Designing a helical minibinder against a DUF1330 protein

A methionine on a helix, flexible and nonpolar, marks the site studied here. The target is a DUF1330 domain-containing protein from a SAR86 cluster bacterium, and the binder is a 67-residue miniprotein. Every structure and binding outcome described below is computed, and none is measured.

Target sequence: MSDKDKPVYLVANLAVKDLEDFIQRYGAGVMPQLQKAGAEILAAAQPQLLEGNQGINRTVLIRFPNADIANNWYSSEEYQPLKNLRINELTTSGSAVFVEAFDPDAT

Starting binder sequence: EDEDEAELMEKIMMMFFMIFRFAQKILKQNPNSEVKKLVKTIMKEAKELFSLFLRLLRRRRRRRRRQ

Each variant is made from the working design, the best binder so far, and compared with it. Mutated positions always belong to the binder. The starting design cannot be placed reliably on the target, so what its side chains touch is unknown.

1. Problem: What follows from F to I at position 17, on the binder's first helix? Solution: The modelled interaction gets weaker, and F17 stays. Isoleucine keeps the position nonpolar but replaces a flat ring with a branched chain. Shape may therefore matter, although there are no dependable contacts to confirm it.

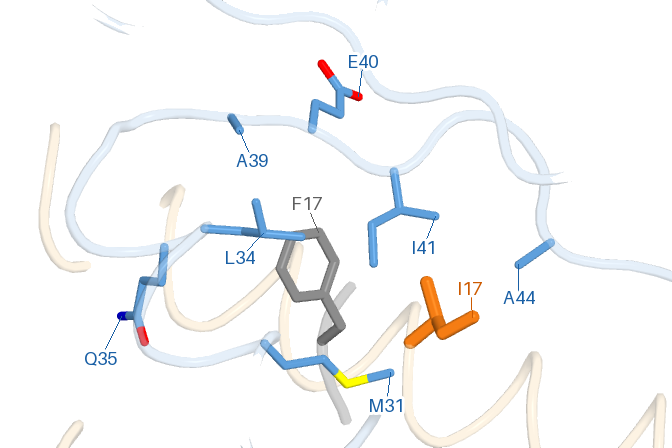
F (gray) to I (orange) at binder position 17, with target residues including M31, L34, Q35 and I41 in blue. Dashes in these pictures mark polar contacts in a single prediction; some don't hold up in repeat predictions, and the text doesn't count them.

2. Problem: R to E at position 21 reverses a charge on the first helix. How does the variant fare? Solution: It ranks worse and is dropped. Its placement is uncertain, so repulsion from this acidic target is only a possible explanation.

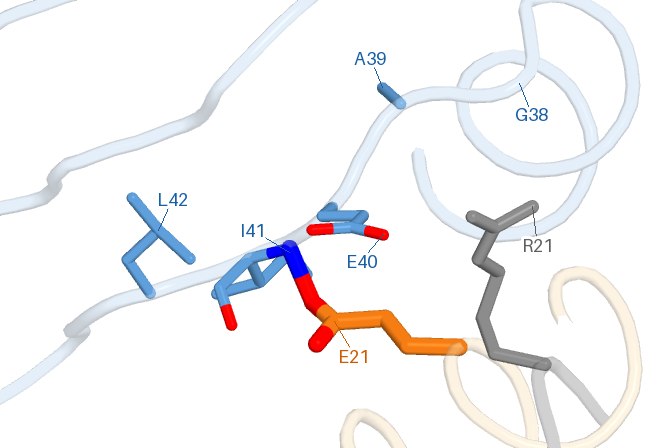
R to E at binder position 21, with target G38, A39, E40 and I41.

3. Problem: What about R to Q at position 21, which gives a neutral, polar side chain? Solution: Computed binding is about level, and the working design keeps R21. Together with the glutamate result, this suggests that losing the positive charge costs less than adding a negative one.

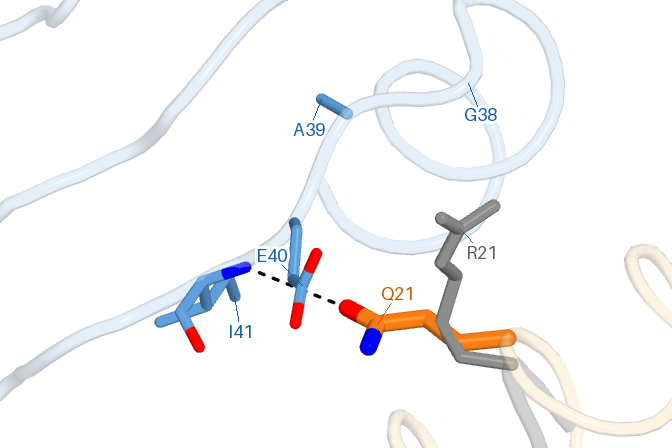
R to Q at binder position 21, with target residues G38 through I41.

4. Problem: M to E at position 13 puts an acid in place of a nonpolar side chain on the first helix. What is the effect? Solution: The mutation is predicted to diminish binding and is discarded. A charge would be costly to bury here, but no reliable structure shows whether that happens.

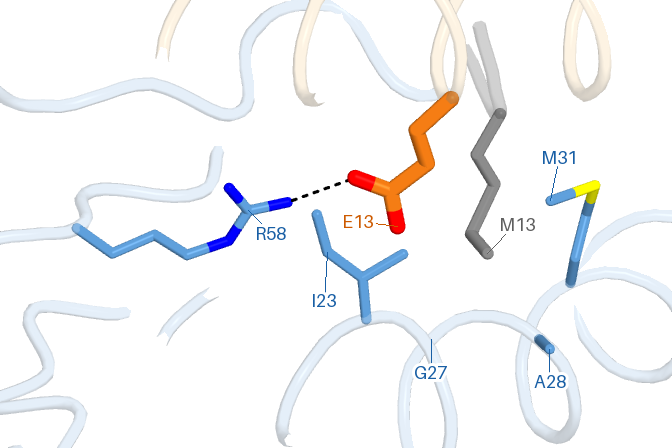
M to E at binder position 13, with target I23, G27, A28 and M31.

5. Problem: How do M to Q at position 9, M to Q at position 13 and R to F at position 21 perform together? Solution: Computed binding goes down, and none is kept. With three mutations and no settled placement, the loss cannot be assigned to any one.

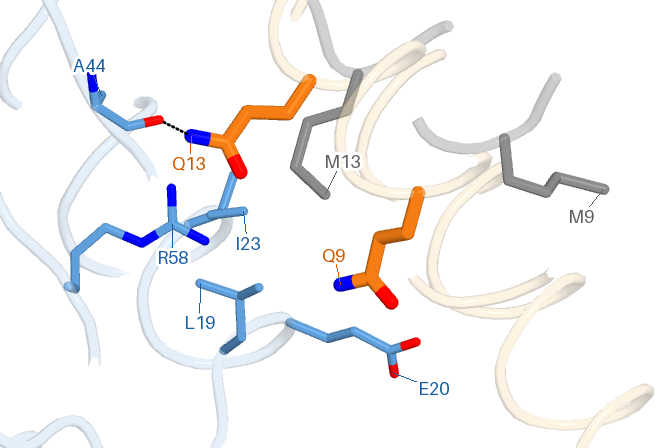
M to Q at binder positions 9 and 13, with the old binder overlaid on the new pose beside target L19, E20 and I23.

6. Problem: This variant changes both helices, with E to N at position 7, F to V at position 20 and L to Y at position 57. Where does it rank? Solution: It ranks worse, so the working design stands. Its contacts are too uncertain to explain why.

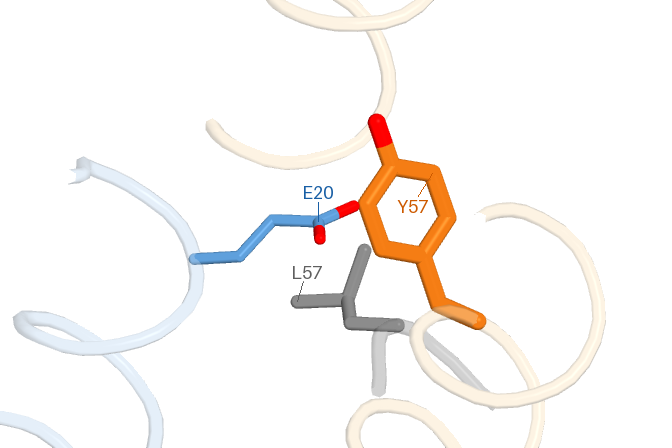
L to Y at binder position 57, with the old binder overlaid on the new pose beside target E20.

7. Problem: What comes of E to R at position 7, L to T at position 57 and R to L at position 58? Solution: The combination is computed to be unfavorable and is set aside. Threonine suits a helix less well than leucine, but this variant neither isolates that effect nor docks convincingly.

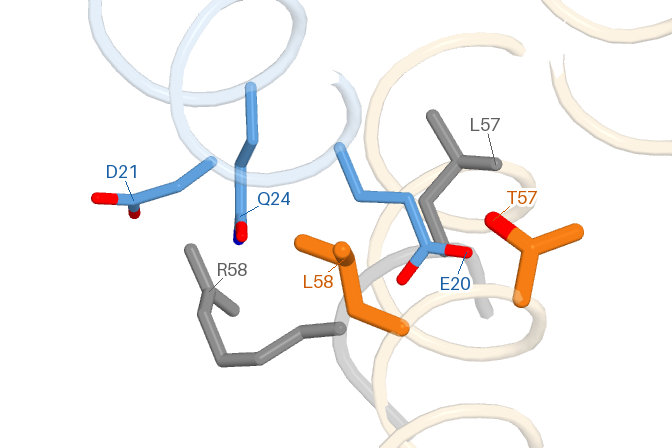
L to T at binder position 57 and R to L at 58, with the old binder overlaid on the new pose beside target E20, D21 and Q24.

8. Problem: F to R at position 17 trades an aromatic ring for a long, positive side chain. Which way does the prediction move? Solution: The modelled interaction gets weaker, and F17 remains. The position may tolerate charge or ring loss poorly, though the binder's placement is still unclear.

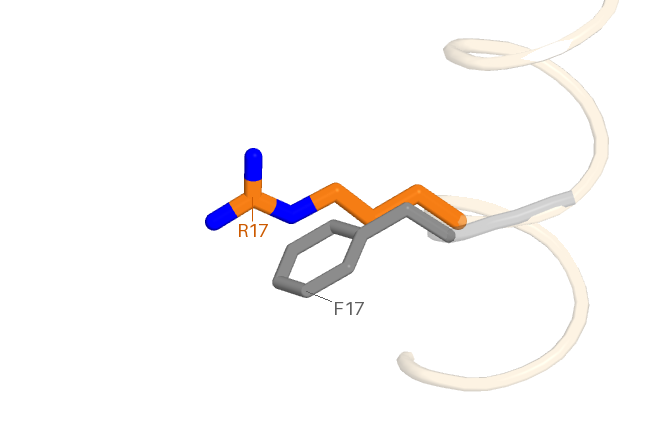
F to R at binder position 17, with the old binder overlaid on the new pose and no target residue near enough to draw.

9. Problem: K to R at position 25 keeps a positive charge on the first helix while broadening its tip. Does it matter? Solution: Computed binding goes down, so K25 stays. No trustworthy contacts account for the difference.

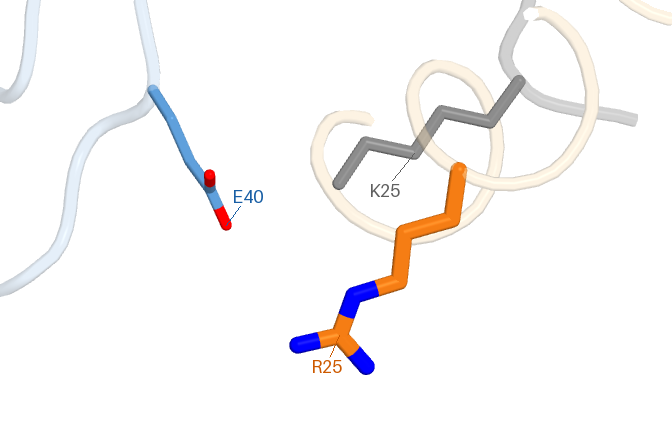
K to R at binder position 25, with target E40.

10. Problem: How does F to M at position 17, a flexible nonpolar replacement, compare? Solution: It ranks worse and is not adopted. The interface is unresolved, but, as with isoleucine, nonpolar character alone seems insufficient here.

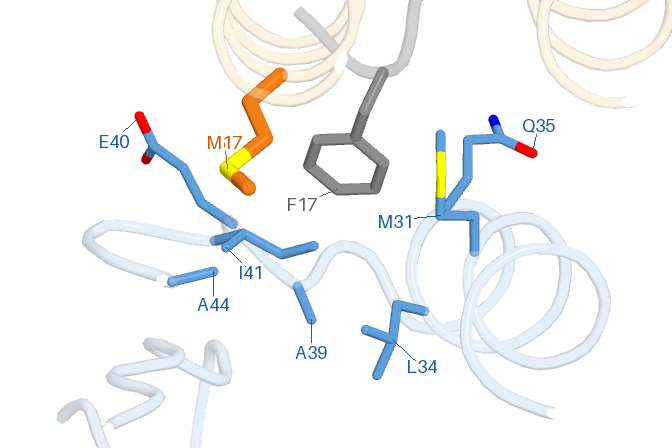
F to M at binder position 17, with target M31, L34, Q35 and I41.

11. Problem: F to H at position 17 supplies a smaller, more polar ring. What happens? Solution: Predicted binding is essentially unchanged, and F17 is retained. Histidine holds level where three side chains without rings fall short, which suggests a preference for a flat ring, even without a dependable pose.

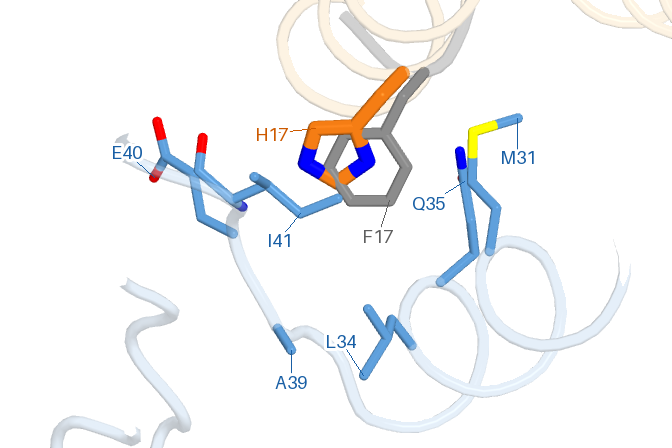
F to H at binder position 17, with target M31, L34, Q35 and I41.

12. Problem: What does E to P at position 10, within the first helix, do? Solution: It is computed to be unfavorable and is dropped. Proline lacks the backbone hydrogen needed for helical hydrogen bonding, so distortion is plausible, though the contacts remain unknown.

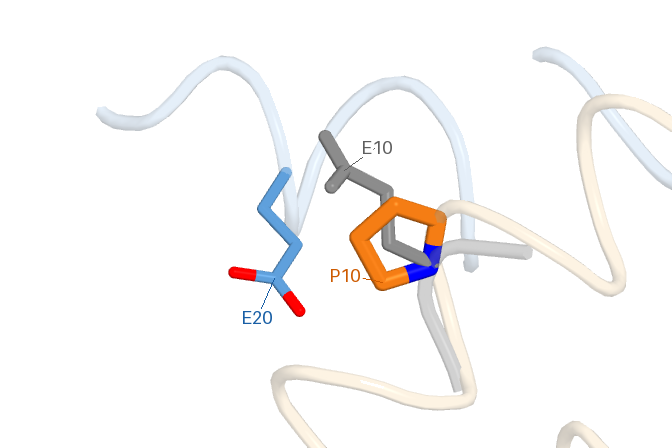
E to P at binder position 10, with the old binder overlaid on the new pose beside target E20.

13. Problem: M to L at position 14 exchanges a flexible nonpolar side chain on the first helix for a branched one. What is the result? Solution: The modelled interaction gets stronger, and this variant becomes the working design. The binder now has a credible placement, with L14 resting against I41 on a target strand. Leucine has less freedom to lose than methionine and may fit this nonpolar spot more snugly.

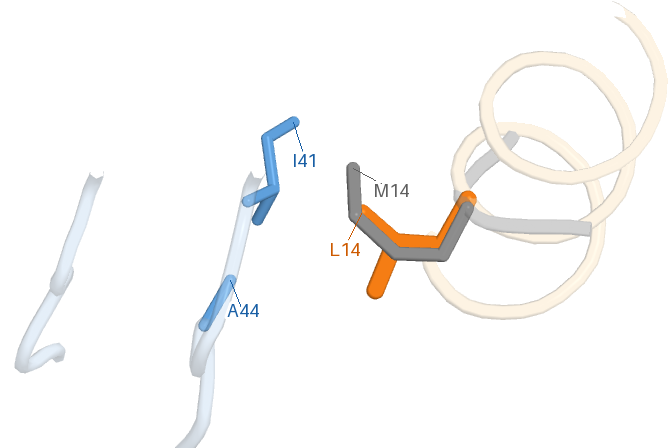
M to L at binder position 14, with target I41 and A44.

14. Problem: What follows from R to I at position 61, on the second helix? The arginine lies against target D21 and R25, forming a salt bridge with the first and bringing like charges together at the second. Solution: The mutation is predicted to boost binding and is carried forward. I61 contacts target E20, D21 and Q24. Elsewhere, binder M9 now meets target E20, and binder R65 forms a salt bridge with target D18. Relief of the repulsion, along with these new contacts, probably outweighs the lost bridge.

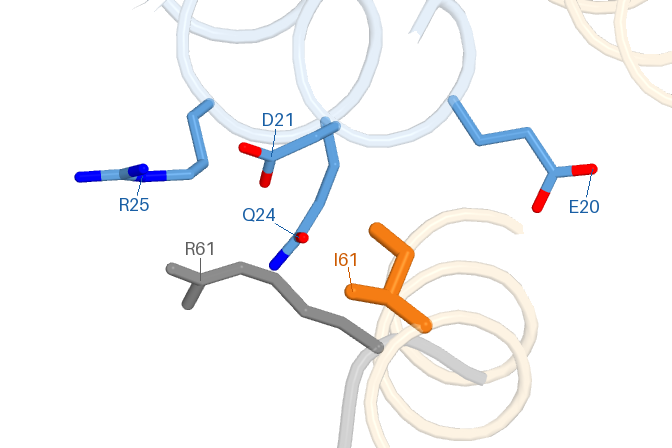
R to I at binder position 61, with target E20, D21, Q24 and R25.

15. Problem: How does M to L at position 9 fare, where the methionine leans on target E20? Solution: Computed binding goes down, and M9 stays. L9 still touches target E20, but the salt bridge between binder R65 and target D18 disappears. The branched side chain may shift the binder enough to disturb a contact on its other helix.

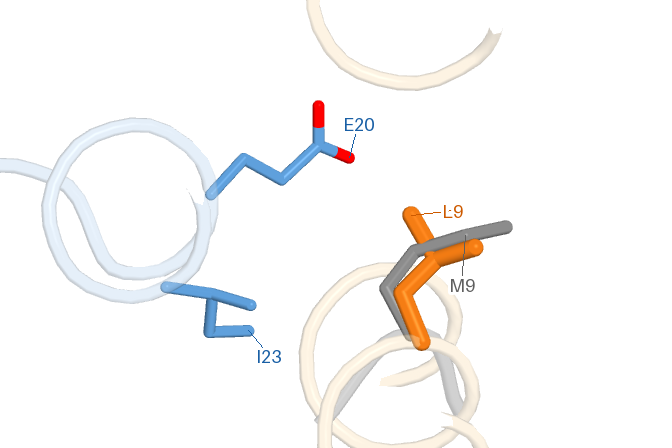
M to L at binder position 9, with target E20 and I23.

16. Problem: What is the effect of F to L at position 17, where the ring now sits against target M31, L34, Q35 and I41? Solution: The variant ranks far worse and is rejected. The binder can no longer be placed with confidence. The ring spans a target helix and strand, and leucine presumably cannot supply the broad, flat face that anchors it there.

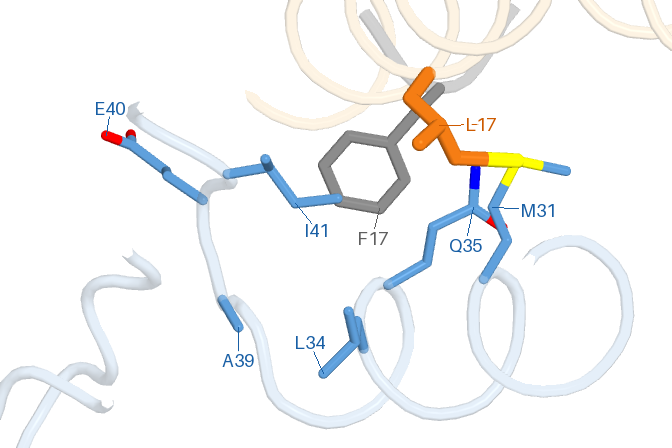
F to L at binder position 17, with target M31, L34, Q35 and I41.

17. Problem: This variant combines F to Y at position 17, L to V at position 57 and R to D at position 59. Beforehand, F17 contacts target M31, L34, Q35 and I41; binder L57 contacts target E20, I23 and Q24; and binder R59 has no consistent target partner. What happens? Solution: Computed binding goes up, and all three mutations enter the working design. Y17 keeps the ring's contacts and adds hydrogen bonds to the target backbone at L34, Q35 and A39. Binder V57 touches only target E20, while binder D59 makes no lasting contact. Binder M13 moves from target A28 to M31, and binder R21 gains a hydrogen bond to the backbone of target G38. The tyrosine hydroxyl is a plausible contributor, but no variant separates it from the other changes.

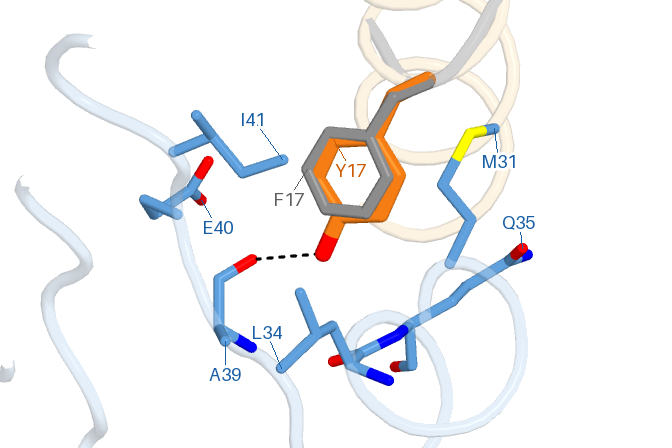
F to Y at binder position 17, with target M31, L34, Q35, A39 and I41.

18. Problem: What comes of three new rings, M to Y at position 9, E to Y at position 10 and V to F at position 57? Binder M9 and V57 both touch target E20. Binder E10 lies against target L19, I23, A44 and R58, with a salt bridge to that arginine. Solution: The modelled interaction gets weaker, and none is kept. Y9 only grazes target I23, Y10 adds target F22 but gives up the bridge, and F57 adds target I23 and Q24. Binder E7 reaches target L19, and binder L54 and R58 hydrogen-bond to target Q24. However, binder R60 and R64 lose their salt bridges to target E20 and D18, and binder I61 leaves target D21. The added bulk may pull the second helix off this acidic patch, though no single mutation can be blamed.

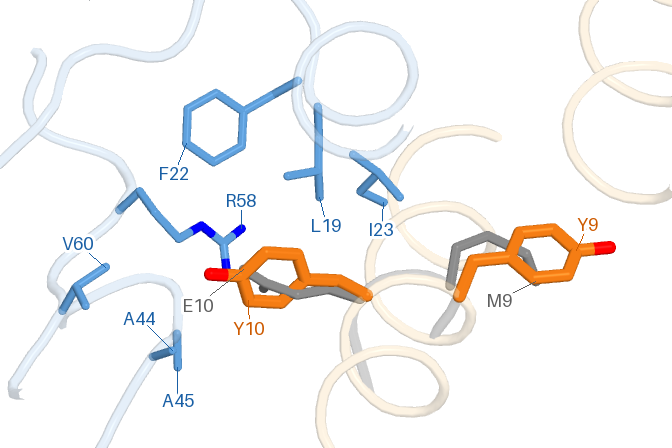
E to Y at binder position 10 and M to Y at 9, with target L19, F22, I23, A44 and R58.

19. Problem: How does E to L at position 10 compare, given that the glutamate touches target L19, I23 and A44 and pairs with the charge of target R58? Solution: The mutation is computed to be favorable and joins the working design. L10 keeps the same neighbors without the salt bridge, and binder R21 loses its hydrogen bond to target G38. These surroundings are largely nonpolar, so burying a glutamate probably costs more than its bridge repays.

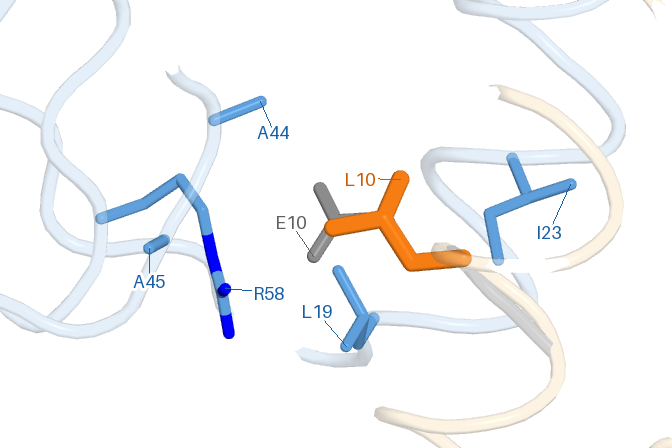
E to L at binder position 10, with target L19, I23, A44 and R58.

Variant 19 is the best design overall and ranks far better than the start in predicted binding. It carries E to L at position 10, M to L at position 14, F to Y at position 17, L to V at position 57, R to D at position 59 and R to I at position 61.

Final binder sequence: EDEDEAELMLKIMLMFYMIFRFAQKILKQNPNSEVKKLVKTIMKEAKELFSLFLRLVRDRIRRRRRQ

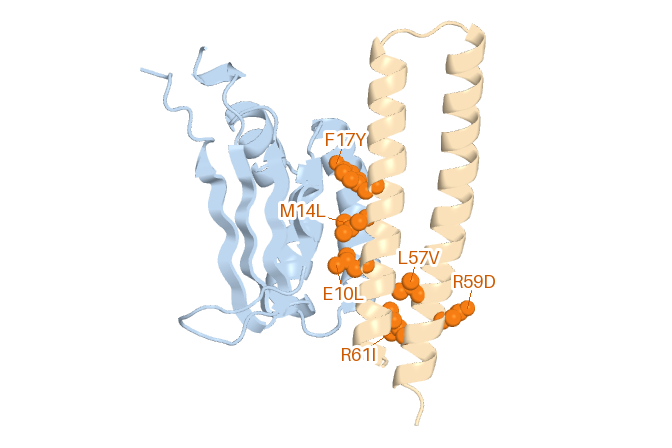
The whole final complex, with the target pale blue, the binder pale orange and side chains that differ from the start as orange spheres.

Against this target, the predictions favor a nonpolar stripe on the binder's first helix, anchored by a flat ring at position 17. Tyrosine there meets target M31, L34, Q35 and I41 while hydrogen-bonding to the backbone. Leucine is favored at position 10, beside target L19, I23 and A44, and at position 14, beside target I41 and A44. Binder M9 and M13 extend the stripe, while binder F20, F50 and L54 cover the area around target A28 and M31.

Positive charges border this core in the model. Binder R60, R64 and R65 pair with the acidic patch of target D18, E20 and D21, and binder R21 and K25 pair with target E40. At position 61, where arginine approaches target R25, isoleucine is preferred.

The predictions argue against losing the ring at position 17, placing glutamate at 13 or 21, and using proline at 10, leucine at 9 or arginine at 25. They also disfavor adding large rings at 9, 10 and 57 together. A salt bridge appears worth giving up when it holds a charge beside a like charge or among nonpolar neighbors.